# Designing a minibinder against a CheW-like domain

How can a small helical protein cover an oily patch while satisfying the polar groups in and around it? This site on a CheW-like domain-containing protein from Campylobacterales mixes methionines, valines and leucines with asparagines, exposed backbone and charged side chains. Burying hydrocarbon is generally favorable, but a polar group stripped of water needs a new partner.

All structures and binding effects described here are computed predictions, not laboratory measurements.

Target sequence: MEDYIIFTIGDNYYALSVASIQRIIQVPSVTAIPNAHPMVEGMMSYEDRVIKVANFRAMMGMESFEESATGKSQKLLIYQTENAFFGIKVDQIEDIKSLDCSTLKHVDRLEANVSFVEMNGVIEIDDKLVNVIKSVTLPMKEREYNGNINGE

Starting binder: MSSFEEKIIKKIENIADRIEEKGNKDIHQYYQAFYYIAILMNFSSKNDEKLLRLLKRILKIAKKLGFTSDVLVTVKYLIERLEKRMKEKKR

Predicted starting complex, target first:
């Protein structure tokens, strides 16, 4: 049993472990980065640091959030693990629930290597399908990719 | 009455509708659909005929949009797996 933050984009539900979320805040002013990867919204100042802000809708291939249509503002998850420190912009935070990961419906390897959101599985909670996330990574720019990843 | 299976099927249908209406070439939506299909195939064979129809619909959309080989290969692979399983069950 572990605690998970349940959040949305549109009517799609996702969960991330509370252990990987330092804080949930309102989305602050985000400074655009010229030529950034489409999944990277920009940068923000956070506790004396500058961190990137990921656009979760873009990572899932969804349309941009339309604030005028909902009258609601998005939220920011401060995602922090041993290997990651960035903000994840999502639509709404729904709940915090304790989940037993042994009950997830999951599949072994199925797809090509193109996802920056790794799934643990799917579970039904309160009549909603919730996609439980294992990890989130930020894509790199093409220039950074060539210099950093191919340094063999 | 919405069972787990019916909810998964609805999610797949919504993705298919979205990619068809929007002409969406973003592969992440296709792989989300494939993930749901694979989960349901592992869960039971009860919905195999419906899943086959959804896979063929997705294949048609992807071909019409001029999609990359990875999406086409994956959808064809899932169709073949499902057809083989359905054929073996009917004996």
């Amino acid at each position: 049993m572990e605690d998970y933050i349940i959040f949305t984009i549109g009517d799609n539900y996702y969960a991330l472990s509370v252990a990987s979320i330092q804080r949930i805040i309102q989305v602050p002013s985000v400074t655009a980065i010229p030529n950034a990867h489409p999944m990277v919204e920009g940068m923000m100042s956070y506790e004396d640091r500058v961190i990137k802000v990921a656009n979760f809708r873009a990572m899932m291939g969804m349309e941009s959030f339309e604030e005028s249509a909902t009258g609601k503002s998005q939220k920011l998850l401060i995602y922090q693990t041993e290997n990651a420190f960035f903000g994840i912009k999502v639509d709404q935070i729904e709940d915090i629930k304790s989940l037993d990961c042994s009950t997830l419906k999951h599949v072994d390897r199925l797809e090509a290597n193109v996802s920056f959101v790794e799934m643990n599985g799917v579970i039904e909670i309160d009549d909603k399908l919730v996609n439980v996330i294992k990890s989130v990574t930020l894509p790199m720019k093409e220039r950074e990719y060539n210099g950093n990843i191919n340094g063999e | 009455m919405s069972s787990f299976e019916e909810k998964i099927i609805k999610k797949i249908e919504n993705i298919a509708d979205r990619i068809e209406e929007k002409g969406n070439k973003d592969i992440h939506q296709y792989y989300q659909a494939f993930y749901y299909i694979a989960i349901l195939m592992n869960f039971s064979s009860k919905n195999d005929e419906k899943l086959l129809r959804l896979l063929k619909r997705i294949l048609k959309i992807a071909k019409k949009l001029g999609f990359t080989s990875d999406v086409l290969v994956t959808v064809k692979y899932l169709i073949e797996r499902l057809e083989k399983r359905m054929k073996e069950k009917k004996r």

The binder meets the target mainly through its first two helices. Each mutant is made from the running best, initially the starting binder, and replaces it only if predicted to bind better.

## R18S

Does R18S cost us anything in binding to the target? No, predicted binding holds about level.

In helix 1, binder R18 rests against target M62, whereas the short serine finds no lasting partner. That contact appears dispensable, but removing it brings no gain, so the starting binder remains the running best.

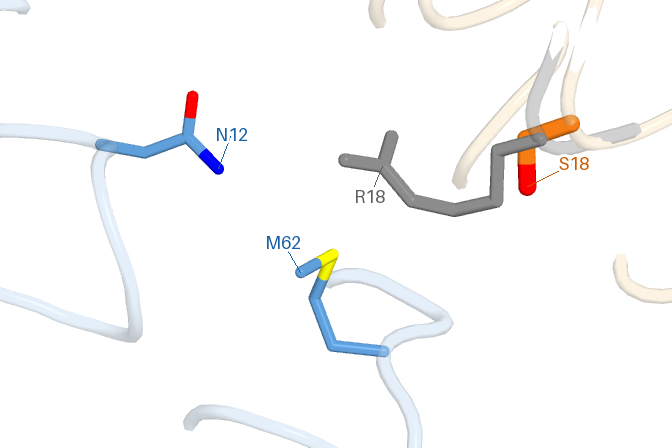
R18S is shown with the old side chain in gray, the new one in orange, and target N12 and M62 in blue. In every panel, a dashed line is a polar contact in that particular model; the text goes by what most predictions agree on, which may be fewer bonds.

## K7E

Does the K7E mutant still hold onto the target as well as before? No, it is predicted to hold on far less well.

Binder K7, in helix 1, lies against target E124, D127 and L129 and forms a salt bridge with E124. With glutamate, no reliable binding arrangement emerges. Placing a negative charge beside two acidic residues probably turns attraction into repulsion. K7 stays.

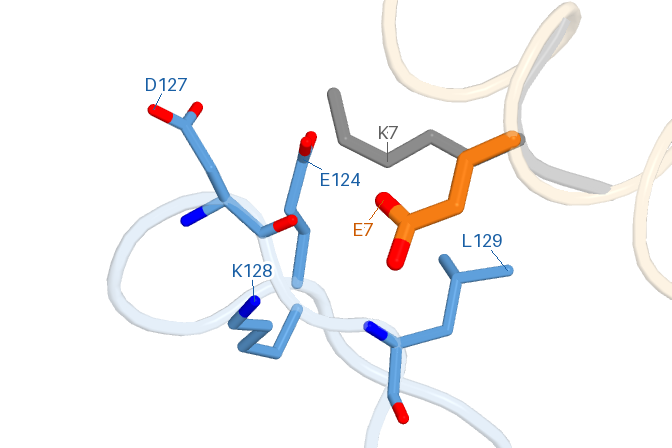
K7E is overlaid on the earlier design's pose, beside target E124, D127, K128 and L129.

## S2M

Is the effect of S2M on affinity positive, negative, or null? Positive, the prediction says, and this mutant becomes the running best.

Binder S2, in the loop before helix 1, only grazes target E124. Methionine brushes both E124 and D127 of the target, but such faint contacts do not explain the gain.

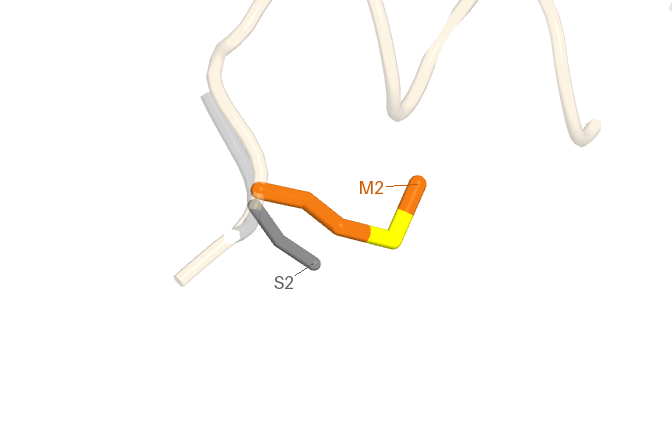
S2M is shown with no target residue near enough to be drawn.

## Y36H

Does Y36H cost us any binding? Yes, a great deal of predicted binding is lost.

Binder Y36, in helix 2, both presses against target N131 and hydrogen-bonds to it. The histidine mutant cannot be placed on the target with confidence. Histidine can also form hydrogen bonds, but its smaller ring may not reach as far as the tyrosine hydroxyl. Y36 is retained.

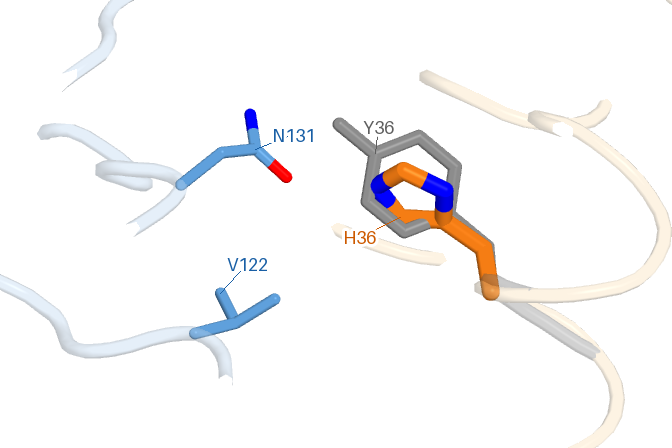
Y36H is superimposed on the earlier pose, with target V122 and N131.

## F4L

Does the F4L mutant hold onto the target as well as the running best? No, its modelled grip is weaker.

Binder F4, in helix 1, lies against target K105 and L129, while leucine reaches only L129. Elsewhere, binder K7 and I39 lose their packing against target E124 and H106, respectively. Binder H28 gains contact with target S115, and binder Y35 a hydrogen bond to target N131. These gains apparently cannot replace the broad ring, so F4 stays.

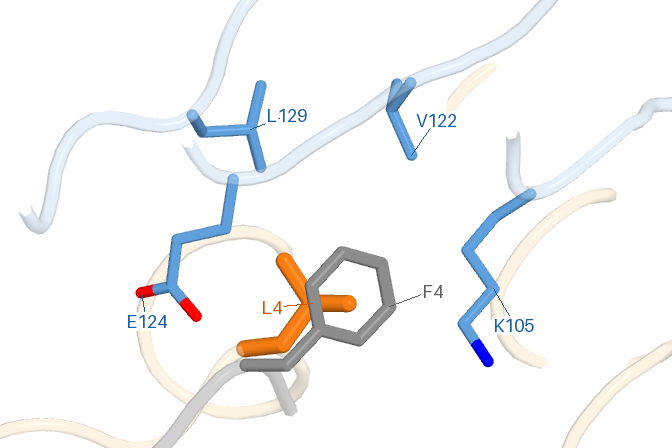
F4L appears with target K105, V122, E124 and L129.

## F4A

Is the effect of F4A on affinity positive, negative, or null? Strongly negative in the prediction, so the change is dropped.

Alanine removes the ring that spans target K105 and L129, leaving no dependable model of the complex. Phenylalanine, leucine and alanine fare progressively worse, suggesting that this position needs ample hydrophobic surface.

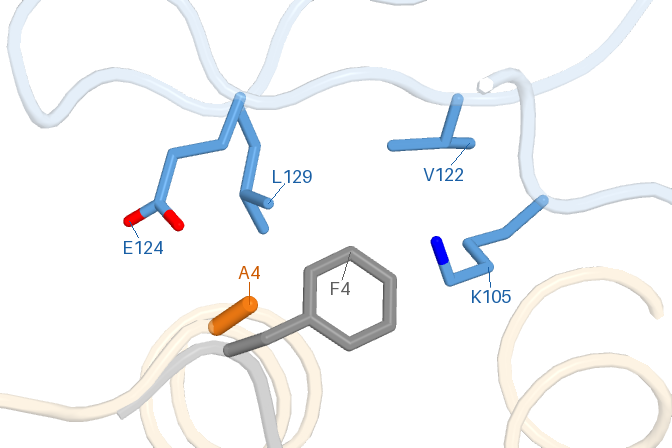
F4A is laid onto the earlier pose, near target K105, V122, E124 and L129.

## Y36A

Does Y36A cost us anything in binding? Yes, computed binding falls steeply.

A methyl group can reproduce neither the tyrosine's packing against target N131 nor its hydrogen bond, and the binder's placement becomes uncertain. Because ring and hydroxyl vanish together, we cannot tell which matters more. The running best keeps Y36.

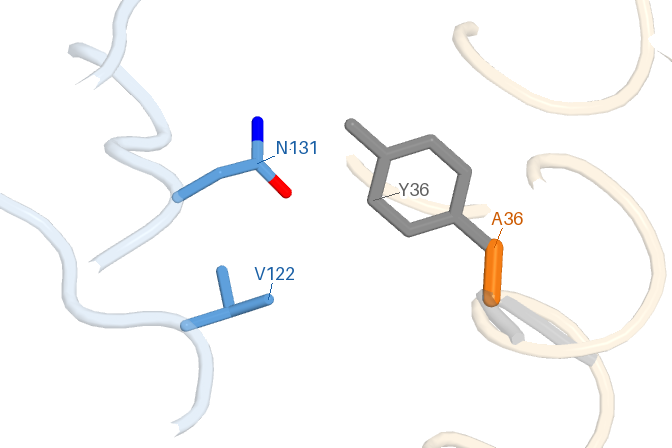
Y36A is overlaid on the earlier pose, beside target V122 and N131.

## Y31E

Does the Y31E mutant still hold on as well as before? Yes, about as well, according to the prediction.

In helix 2, binder Y31 touches target A112, while glutamate meets N113 and S115 in the same target loop. Those polar neighbors may suit a carboxylate well enough to offset the lost ring. With no clear gain, the change is not carried forward.

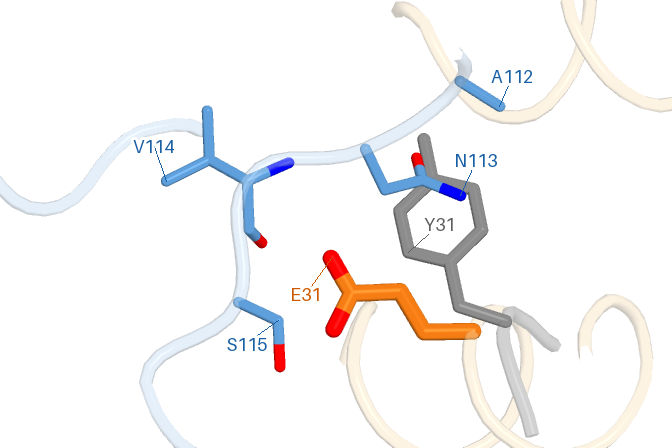
Y31E is shown alongside target A112, N113, V114 and S115.

## A38N

Is the effect of A38N on affinity positive, negative, or null? The computed effect is negative, and A38 stays.

Binder A38, in helix 2, sits against target V107, which asparagine only skims. A larger, polar group may fit poorly beside this valine. The mutant falls behind despite new hydrogen bonds from binder K7 to the target D127 backbone and from binder Y35 to target N131, plus contact between binder Q32 and target M60.

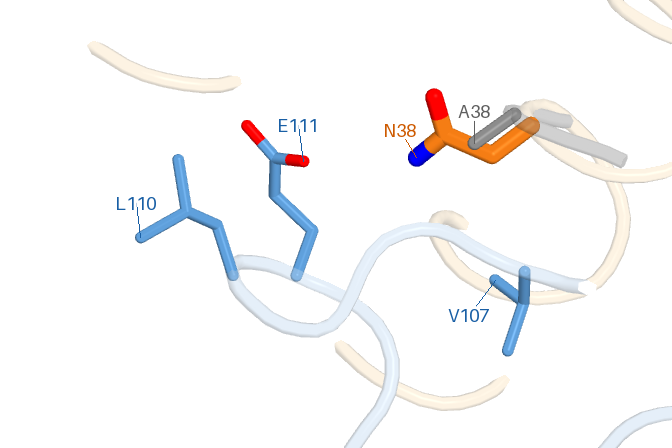
A38N appears with target V107, L110 and E111.

## Y36Q

Does Y36Q carry a cost in binding? Yes, the predicted loss is large, and the change is discarded.

Glutamine could in principle hydrogen-bond to target N131 as binder Y36 does, yet no trustworthy complex results. Taken with histidine and alanine, this suggests that a polar group alone is insufficient and that tyrosine's size and shape matter.

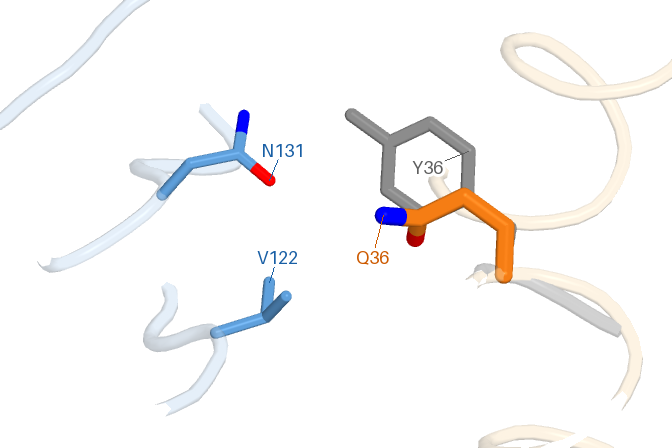
Y36Q is superimposed on the earlier pose, near target V122 and N131.

## I39F/N42F

Does the I39F/N42F mutant still hold onto the target as well? No, its expected hold is much weaker, and neither change is kept.

In helix 2, binder I39 nestles against target K105, H106 and V122, while binder N42 grazes target H106 and V107. With both replaced, the binding geometry is unresolved. Two bulky rings a turn apart may crowd the target loop, though neither can be blamed individually.

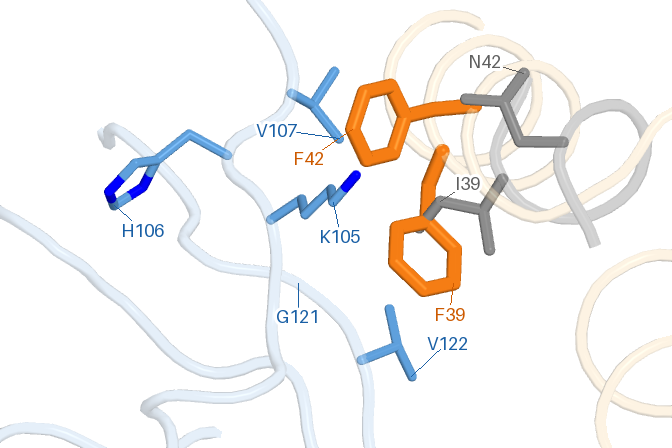
I39F/N42F is shown with target K105, H106, V107, G121 and V122.

## F4Q/Y35D

Is the effect of F4Q/Y35D on affinity positive, negative, or null? Heavily negative, as modelled, so both rings stay.

Binder F4 covers target K105 and L129. Binder Y35, in helix 2, contacts target V107 and M119 and hydrogen-bonds to the target G121 backbone. The mutant has no convincing bound position, plausibly because polar groups now face oily surfaces. Since other changes at F4 already hurt, the share due to Y35D is unknown.

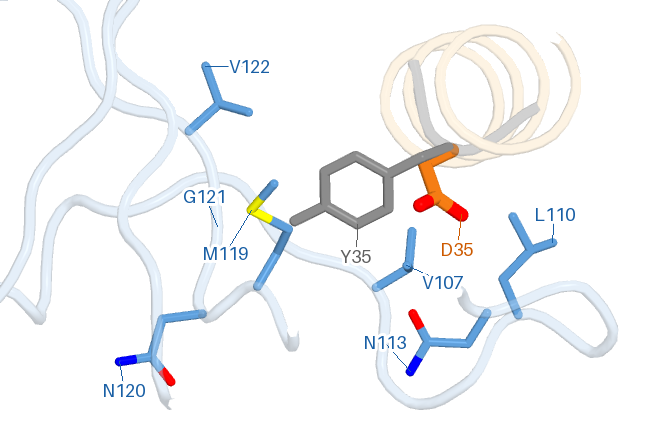
Y35D is laid onto the earlier pose, among target V107, L110, N113, M119, N120, G121 and V122.

## H28P/N42K

Does H28P/N42K cost us anything in binding? No, it gains predicted binding, and both changes join S2M in the running best.

Binder H28 contacts target M39, M59 and M60, and proline keeps the latter two while trading M39 for G61. It sits near the start of helix 2, where a helix usually tolerates its rigid ring. Farther along, binder N42 only brushes target H106 and V107, whereas lysine hydrogen-bonds to the H106 backbone and lies against V107. Either change, or both, could account for the gain.

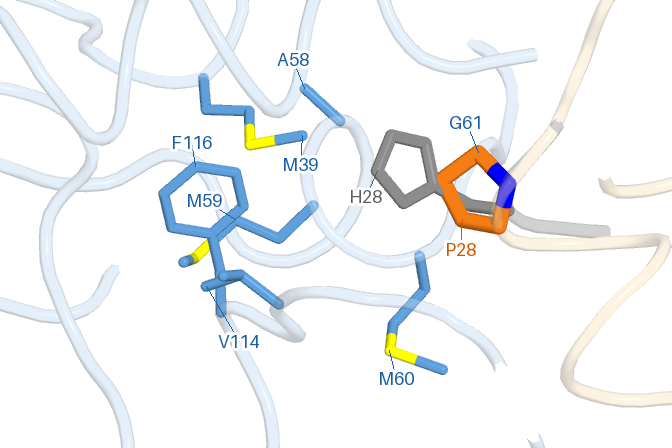
H28P appears with target M39, A58, M59, M60, G61, V114 and F116.

## Q32M

Does the Q32M mutant hold on as well as before? Yes, and it is predicted to hold even better, becoming the running best.

Binder Q32, in helix 2, hydrogen-bonds to target N131. Methionine gives up that bond and settles against target V114, M119 and N131. Binder Y35 now hydrogen-bonds to N131 and packs against target G121, so the likely benefit is more buried hydrocarbon with the asparagine still satisfied.

Binder K7 also gains a hydrogen bond to the target D127 backbone, while binder A38 and K42 lose packing with target V107, and binder I39 with target K105.

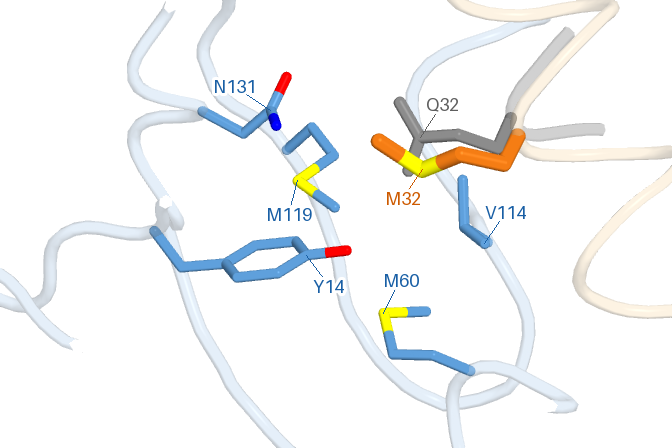
Q32M is shown among target Y14, M60, V114, M119 and N131.

## I8V

Is the effect of I8V on affinity positive, negative, or null? Essentially null in the calculation, so I8 stays.

Binder I8, in helix 1, touches target V122 and L129. Valine, one carbon smaller, keeps only L129, and binder D26 loses contact with target G61. The position seems to tolerate slightly less hydrophobic bulk.

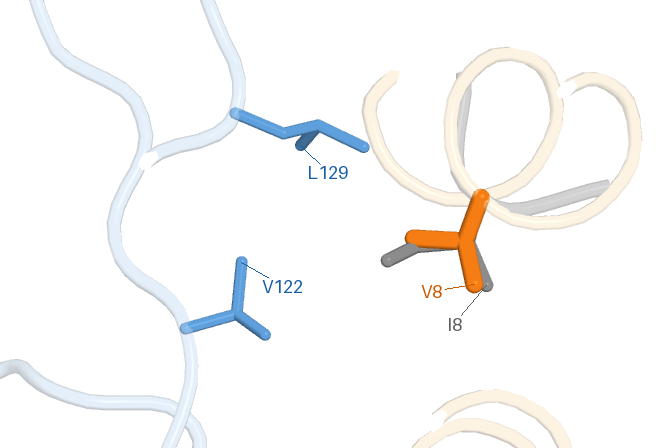
I8V appears beside target V122 and L129.

## Q29E

Does Q29E cost us any binding? Yes, predicted binding drops sharply, and Q29 is kept.

Binder Q29, in helix 2, rests on target G61 and hydrogen-bonds to the target M60 backbone. Glutamate preserves the packing but loses the bond, and binder R18 leaves target M62. The two side chains are similar in shape, so the likely cause is chemical: an amide can donate a hydrogen bond to a backbone carbonyl, while a carboxylate cannot and is costly to bury.

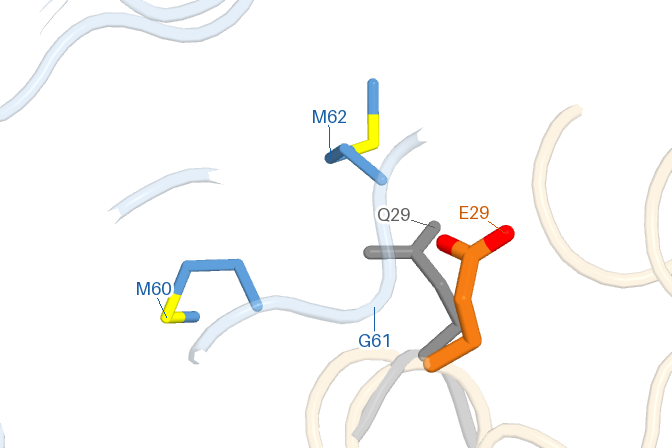
Q29E is shown with target M60, G61 and M62.

## I8L/Y36L

Does the I8L/Y36L mutant still hold onto the target as well? No, it is expected to hold less well, and neither change is adopted.

Binder L8 keeps the isoleucine's contacts with target V122 and L129. Binder L36 loses the hydrogen bond to target N131 and only skims that residue and V122. Binder F4 shifts from target K105 to I123 and E124, while binder Y35 gains target A112 but loses its G121 packing and N131 hydrogen bond. Depriving N131 of two partners points toward Y36L, although the paired changes prevent a firm assignment.

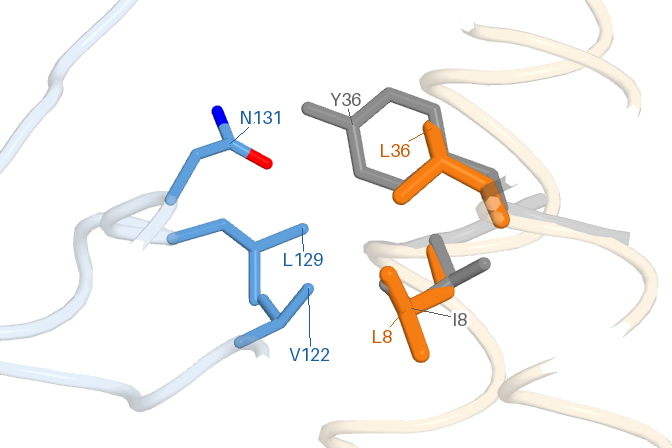
I8L/Y36L appears with target V122, L129 and N131.

## A38L

Is the effect of A38L on affinity positive, negative, or null? Negative, by prediction, so alanine remains.

In the running best, binder A38 touches target E111, as does leucine. Binder I39 gains target K105 and H106, but binder Y35 loses its packing and hydrogen bond with target N131, and binder K42 its packing with target D108. As asparagine also fares worse here, extra bulk may disturb how helix 2 sits.

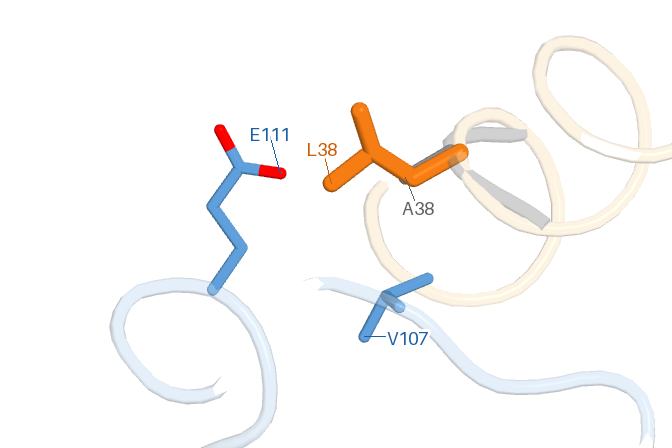
A38L is shown beside target V107 and E111.

## S2M/H28P/Q32M/N42K

The best design overall carries these four changes. Its interface is confidently modelled, and it is predicted to bind far better than the starting binder.

Final sequence: MMSFEEKIIKKIENIADRIEEKGNKDIPQYYMAFYYIAILMKFSSKNDEKLLRLLKRILKIAKKLGFTSDVLVTVKYLIERLEKRMKEKKR

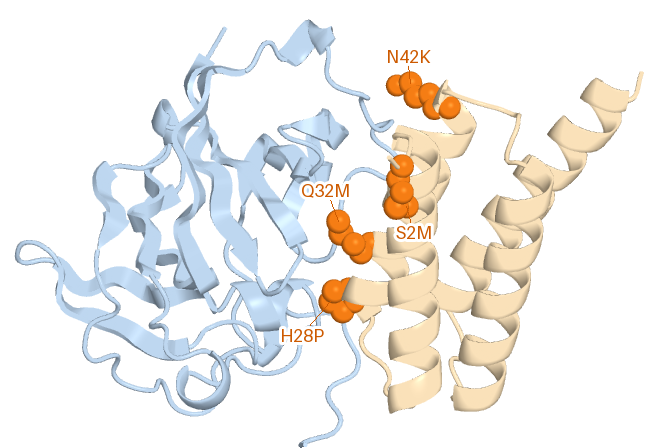
The whole final complex shows the target in pale blue and the binder in pale orange, with side chains that differ from the start as orange spheres.

## What does this target want from a binder?

On helix 1, the predictions favor a broad hydrophobic ring at binder position 4, covering target K105, V122 and L129, and a positive charge at position 7, facing target E124 and D127.

On helix 2, they favor packing combined with well-placed hydrogen bonds. Binder Q29 bonds to the target M60 backbone, and binder M32 covers target V114 and M119. Binder Y35 and Y36 both partner target N131, although Y35 is never changed alone. Binder P28 and K42 are supported only as a pair, and M2, in the opening loop, helps for unclear reasons. Binder positions 8, 18 and 31 tolerate the single changes tried.

The predictions argue against acidic side chains at binder positions 7 and 29, smaller replacements for the rings at 4 and 36, added bulk at 38, and paired phenylalanines at 39 and 42.